# Fitting a nanobody to a basic surface on RNA 2',3'-cyclic phosphodiesterase

This site on the RNA 2',3'-cyclic phosphodiesterase of Aquifex aeolicus mixes arginines and lysines with aromatic and aliphatic side chains. A binder has to cover the nonpolar surface while compensating any charged or polar group that it pulls out of water. The structures and binding outcomes described here all came from computation, and none was measured.

Target sequence: MKVVRAFVGFFTSKSINEVAERIKKEVDLKIMGKWVEPQNVHMTLQFLGDITEAQAIEVIKNLQEISKKNIPFRIKYKGLGVFPDVKRPRVLWIGVSEGANKLTNLAKEVARLNAKKGIIPKNSKNFVPHVTICRIKSYDRKTLNELLRKYRTVEFGEDEVNKIALISSTLTSVGPIYTVVEEFYLGG

Starting nanobody: QVQLVESGGGMVQPGGSLRLSCAASGFTFSYYDMSWVRRAPGKGPEWVSTIDSSGDWTYYADSVKGRFTISRDNAKNTLYLQMNSLKPEDTALYYCARDLGEYGYGTEFDHWGQGTQVTVSS

Computed backbone of the complex, before any changes:
Amino acid sequence: MKVVRAFVGFFTSKSINEVAERIKKEVDLKIMGKWVEPQNVHMTLQFLGDITEAQAIEVIKNLQEISKKNIPFRIKYKGLGVFPDVKRPRVLWIGVSEGANKLTNLAKEVARLNAKKGIIPKNSKNFVPHVTICRIKSYDRKTLNELLRKYRTVEFGEDEVNKIALISSTLTSVGPIYTVVEEFYLGG
Amino acid sequence: QVQLVESGGGMVQPGGSLRLSCAASGFTFSYYDMSWVRRAPGKGPEWVSTIDSSGDWTYYADSVKGRFTISRDNAKNTLYLQMNSLKPEDTALYYCARDLGEYGYGTEFDHWGQGTQVTVSS
């Protein structure tokens, strides 16, 4: 039984893609880990984990329906955060200010339709719109705290959310390789 | 269905060693980060260690750094925790947990097993 590792989401525009490289240089090795390369910067709406080909077909049908019922919208990228929390930071990410509610509603719709087909969302009720820029291996506490404080109100850019995709990932020793399985433009 | 079964716990004197194992089934093990979490008597859960899906990156709580080593064998669907220089403070029920990583939005684990008891007698 063949499965793929997949998520529903979209890749971000150039305005945000270079932020990881700039922040990496700013912290000068005091925060180390897997920094996300520009071509891999993305927004996840629903992590699916491992799904079968039959499940992927159902997700694709659901994304097509969702794309017809939603029009493109603008989001603004603002601030830095960490998961799970500042006491144990594992993931450094860029947040969303304007458009965060629309992203959350879109993610809920994706999860709801997939659940109807038995594709149970992973932790969807706690959705936080975010763009990962680093999976942290080690860090200097002072540097991280200053970074989070410095960027709390900084706007990094904006994007038009105009498509959603089913994206598969292949894990390699140098990081994931992402493949768009199918994408749909929002039309309304 | 997701199953995580821990083993290898027991009683040991301070300074001793134990190796915990966790057998995983019902999901594609190599797609997920995995963690060890422990619960000492009268306390809440405490994160111990995490290993990423490939096995290339490991993370440790300060209280166990240098003494514990997390590892995984993706071919055998098994997670391990080598515990050396054990202290009475390490006494706890140890759980293997499937870790959502960045996809958990701050809520890290979606499944864990029954646990295996580690007791370090003073």

Numbering is sequential along each chain and follows no antibody scheme. In the starting model, the binder's CDR1 lay against target Val3, Val4, Arg5 and Asp50, and CDR2 met target Lys34 and Lys137. CDR3 spread across target Phe47, Arg90 and the loop around Phe127.

## 1. Gly101Ala/Tyr105Trp/Glu108Asp

All three substitutions fell in CDR3. Gly101 had grazed target Arg90, Tyr105 had rested against target Phe83 and the Phe127 loop, and Glu108 had formed salt bridges with target Arg88 and Arg90.

The candidate probably ranked worse than the start, which remained the current lead. Ala101 reached target Pro84, Trp105 moved to target Gln46, Phe47 and Asn123, and Asp108 kept only the Arg88 bridge. The relocated ring or the lost charge pair may have been responsible.

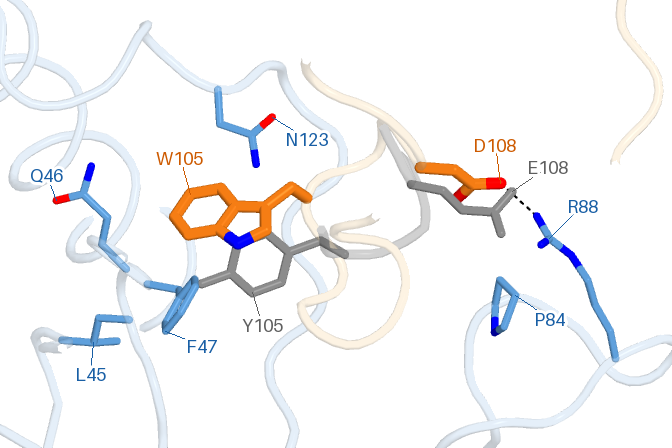
Tyr105Trp and Glu108Asp near target Phe47, Arg88 and Asn123, with the old binder laid onto the new pose, old side chains gray, new ones orange and target residues blue. Each close-up shows one of several predicted models, with close polar atoms joined by dashes; the text goes by what most predictions agree on, which may be fewer bonds.

## 2. Glu108Asp/His111Tyr

Besides its salt bridges, binder Glu108 had touched target Pro84. His111, also in CDR3, had no steady partner.

The result was a probable predicted loss, and neither substitution was kept. Asp108 hydrogen-bonded to target Asn123 and Asn126, while Tyr111 only skimmed target Lys122. Exchanging arginine partners for neutral amides may have been a poor trade here.

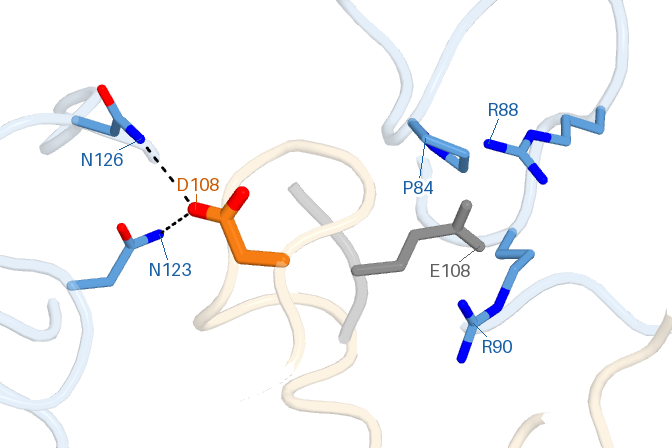
Glu108Asp among target Pro84, Arg88, Arg90, Asn123 and Asn126.

## 3. Ser54Glu/Gly101Ala

Ser54 in CDR2 had made no lasting contact, and Gly101 in CDR3 only a marginal one with target Arg90.

This candidate ranked about level with the start, which stayed in place. Glu54 paired with target Lys34 and Ala101 met target Pro84, but the pose shifted and binder Tyr32 lost its hydrogen bond to target Asp50. Gains and losses plausibly cancelled.

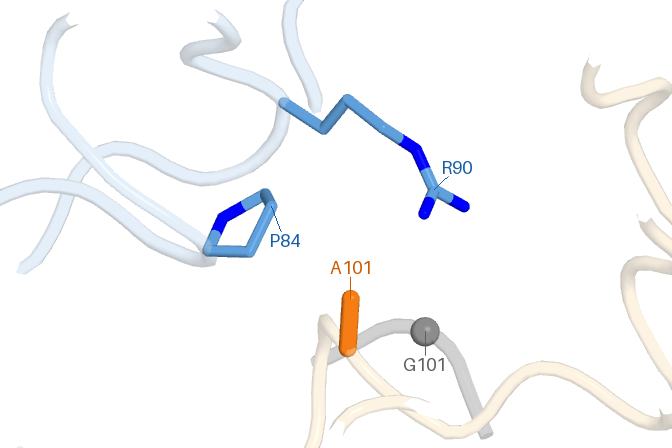
Gly101Ala beside target Pro84 and Arg90.

## 4. Tyr31Gln/Tyr103Thr/Tyr105Trp

Tyr31 in CDR1 had covered target Val3, Val4, Arg5 and Asp50. In CDR3, Tyr103 had contacted target Thr44 and Phe47, and Tyr105 the target's Phe83 and Phe127 loop.

The combination underperformed the start in silico and was dropped. In a shifted pose, Gln31 reached target Leu171, Thr103 retained Phe47, and Trp105 lay along target Leu45 to Phe47. Binder Thr28 lost its hold on target Asp50. A disturbed CDR1 was a plausible cause, though no substitution was tested alone.

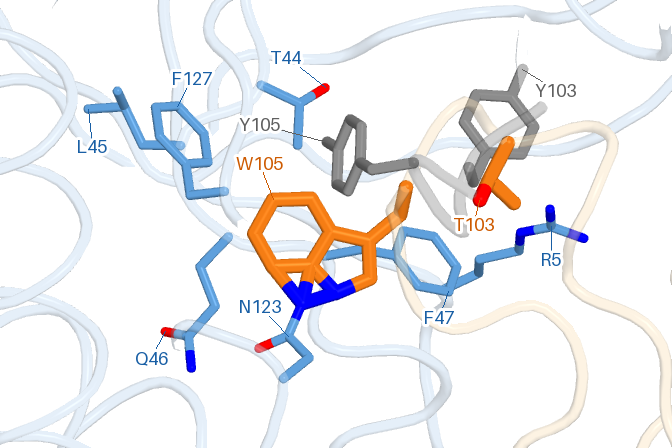
Tyr105Trp and Tyr103Thr near target Thr44, Leu45, Phe47 and Phe127, with the old binder overlaid on the new pose.

## 5. Trp57Tyr

Trp57 in CDR2 had leaned on target Gly33, Lys34 and Lys137.

Tyrosine was predicted to boost binding, and this candidate became the current lead. Tyr57 kept those neighbours, added target Ile136 and hydrogen-bonded to the Lys34 backbone, while binder Tyr59 gained contact with target Arg90. The smaller ring probably preserved the packing while presenting a hydroxyl to the target's main chain.

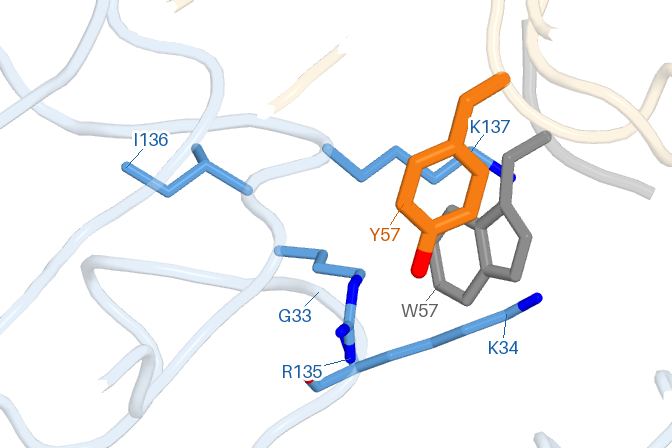
Trp57Tyr against target Gly33, Lys34, Arg135, Ile136 and Lys137.

## 6. Tyr32Thr/Tyr59Glu/Gly104Gln/Asp110Glu

These substitutions spanned all three CDRs. Tyr32 had hydrogen-bonded to target Asp50, and Tyr59 had touched target Arg90 and bonded to the backbone of target Ile136. Gly104 and Asp110 had merely brushed target Asn123 and Lys122, respectively.

A large predicted loss followed, leaving the current lead unchanged. The nanobody adopted a different pose, with Glu59 paired to target Arg90, Glu110 to target Arg5, and Gln104 on the target's Phe127 loop. These contacts apparently could not replace the arrangement that the tyrosines had supported.

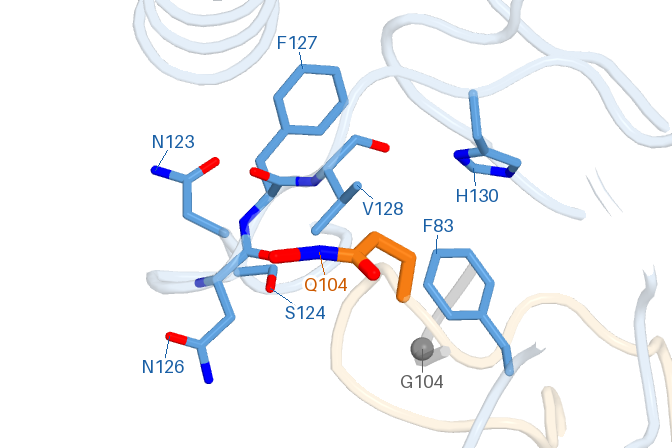
Gly104Gln near target Phe83, Ser124, Asn126, Phe127 and Val128.

## 7. Leu100Gln/Gly101Ala/Tyr105Trp/Glu108Asp

In the current lead's CDR3, Leu100 had contacted target Lys122 and Asn123, and Gly101 had grazed target Arg90. Tyr105 had lain on the target's Phe83 and Phe127 loop, with Glu108 by then engaging target Asn123 and Asn126.

This candidate ranked better, and all four substitutions joined Tyr57 in the current lead. The pose shifted, and Trp105 settled against the target's Phe127 and helical residues Ala107, Lys108 and Ala111, hydrogen-bonding to the backbone of target Leu45. Ala101 met target Pro84, Asp108 paired with target Arg88, and Gln100 hardly touched target Phe47.

The indole's new seat offered an attractive explanation, since it used both the broad ring and its NH. Yet three of these substitutions had probably been unfavorable together in the first candidate, so their value seemed to depend on Gln100, Tyr57 or both.

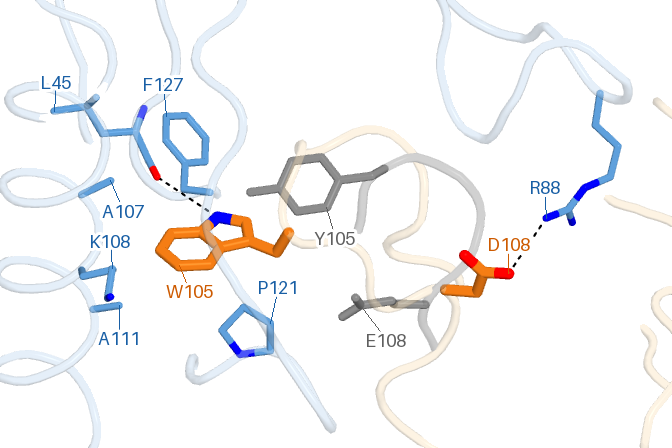
Tyr105Trp and Glu108Asp near target Leu45, Arg88, Ala107, Lys108, Ala111 and Phe127, with the old binder overlaid on the new pose.

## 8. Tyr31Glu/Tyr59Thr

Binder Tyr31 had covered target Val3 to Arg5 and Asp50, while binder Tyr59 had linked target Arg90 and Ile136.

The pair ranked far worse and was discarded. In a different pose, Glu31 lay against target Leu171 and Thr59 had no stable contact. Losing both rings probably removed important packing, and a carboxylate may have been unwelcome beside target Asp50.

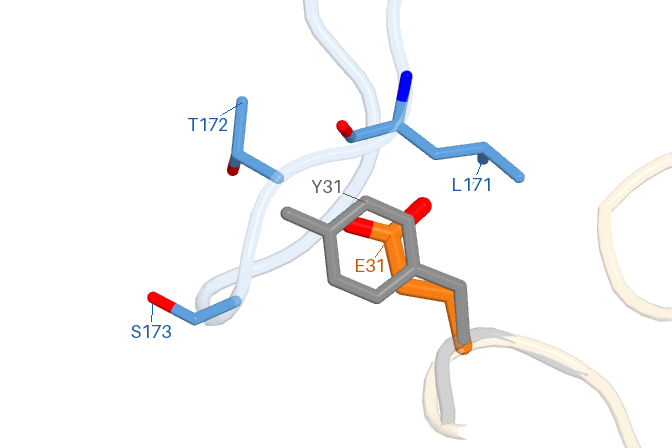
Tyr31Glu near target Leu171, Thr172 and Ser173, with the old binder overlaid on the new pose.

## 9. Phe27Arg/Gln100Met/Thr107Val

Each old residue had made only glancing contact: Phe27 in CDR1 with target Asp50, and in CDR3, Gln100 with target Phe47 and Thr107 with target Asn123 and Ser124.

Together the substitutions were predicted to diminish binding, so the current lead stood. Met100 reached target Lys122 and Val107 pressed against Asn123, but Arg27 formed no salt bridge with Asp50. Binder Thr28 and Tyr31 lost hydrogen bonds to target Asp50 and Arg5, which may have outweighed the added packing.

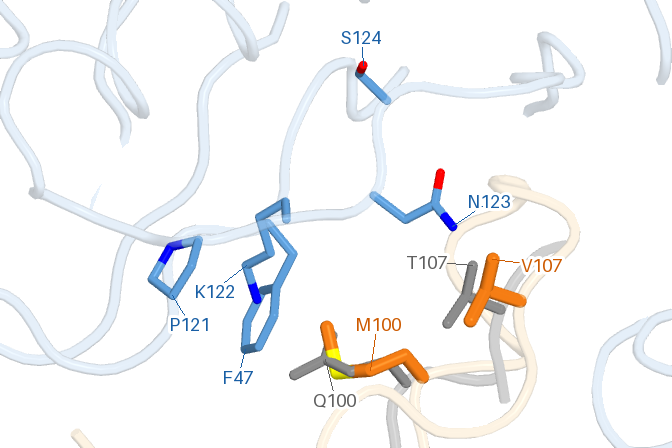
Thr107Val and Gln100Met near target Phe47, Lys122, Asn123 and Ser124.

## 10. Tyr31Val/Ala101Met

Binder Tyr31 had occupied the target patch around Arg5, and binder Ala101 had fitted against target Pro84.

This candidate underperformed by a wide margin in silico and was set aside. The nanobody sat differently, with Val31 on target Leu171 to Ser173 and Met101 also on Leu171. Valine may have been too small for the original patch, or methionine too long for the space beside Pro84.

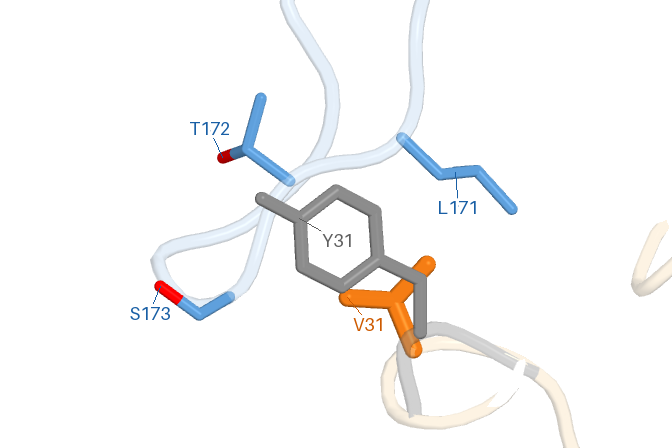
Tyr31Val near target Leu171, Thr172 and Ser173, with the old binder overlaid on the new pose.

## 11. Tyr31Trp/Gln100Met

Along with its ring contacts, binder Tyr31 had made a backbone hydrogen bond to target Arg5. Binder Gln100 had scarcely reached target Phe47.

A slight predicted gain made this the current lead. Trp31 covered the same target residues without that hydrogen bond, and Met100 rested on Phe47. Either the broader ring or the pairing of a thioether with an aromatic side chain could have helped.

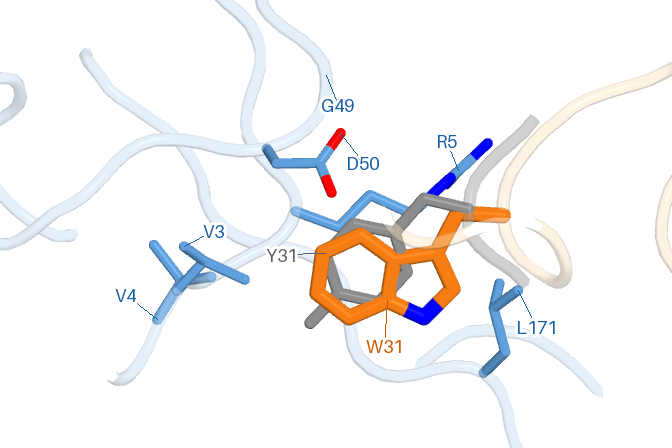
Tyr31Trp against target Val3, Val4, Arg5 and Asp50.

## 12. Asp33Glu

Asp33 in CDR1 had formed a salt bridge with target Arg90.

The ranking was essentially unchanged, and aspartate was retained. Glu33 made the same bridge, suggesting that the pair could accommodate an extra methylene.

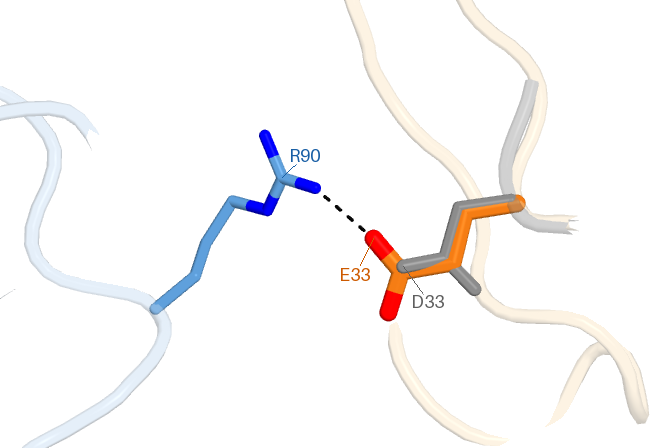
Asp33Glu beside target Arg90.

## 13. Trp31Tyr/His111Tyr

Binder Trp31 had lain over target Val3 to Arg5 and Asp50, while binder His111 still lacked a steady partner.

The candidate roughly tied with the current lead and was not carried forward. Tyr31 hydrogen-bonded to target Val3 and Arg5, and Tyr111 touched target Pro121. The contacts did not explain why these additions brought no gain, but either ring appeared acceptable at binder position 31.

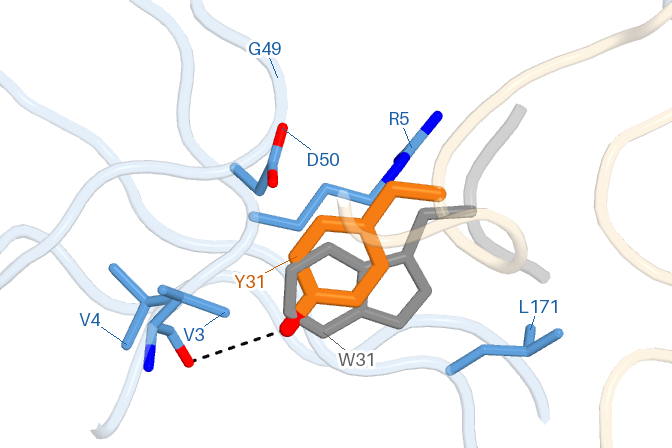
Trp31Tyr against target Val3, Val4, Arg5 and Asp50.

## 14. Asp33Tyr

The carboxylate of binder Asp33 had been paired with target Arg90.

Tyrosine ranked worse and was not kept. It only grazed target Arg90 and Arg135, and binder Tyr32 lost contact with target Phe47 and Gly49. Since glutamate had been tolerated, the missing negative charge was the likeliest cause, although bulk may have contributed.

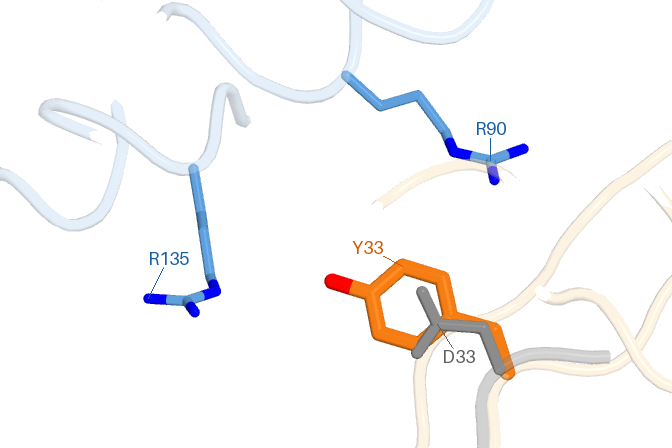
Asp33Tyr near target Arg90 and Arg135.

## The final design and what this target favors

Candidate 11 was the overall best, ranking far better than the start with a confidently predicted interface. It carried Tyr31Trp/Trp57Tyr/Leu100Met/Gly101Ala/Tyr105Trp/Glu108Asp.

Final sequence: QVQLVESGGGMVQPGGSLRLSCAASGFTFSWYDMSWVRRAPGKGPEWVSTIDSSGDYTYYADSVKGRFTISRDNAKNTLYLQMNSLKPEDTALYYCARDMAEYGWGTDFDHWGQGTQVTVSS

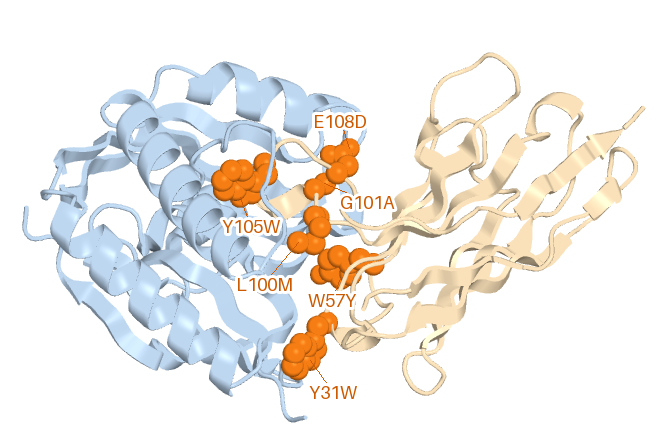
The final complex, with the target pale blue, the binder pale orange and side chains that differ from the start as orange spheres.

In CDR1, the predictions favored tyrosine or tryptophan at position 31 over target Val3 to Arg5, with binder Thr28 and Tyr32 hydrogen-bonding to target Asp50. They also favored an acid at binder position 33, which shared target Arg90 with binder Asp99. In CDR2, tyrosine at 57 was the only improvement traced to a single substitution, and both it and binder Tyr59 bonded to target backbone.

In CDR3, the preferred residues came as a set: methionine at 100 on target Phe47, a small alanine at 101 on target Pro84, tryptophan at 105 against the target helix, and aspartate at 108 facing target Arg88. Binder Tyr103 also covered Phe47.

The predictions argued against removing the acid at binder position 33. They also disfavored every combination that took the ring from binder position 31, 32, 59 or 103, although none of those losses was tested alone. Even on this basic surface, added carboxylates brought no predicted gain in candidates that disturbed the existing packing and hydrogen bonds.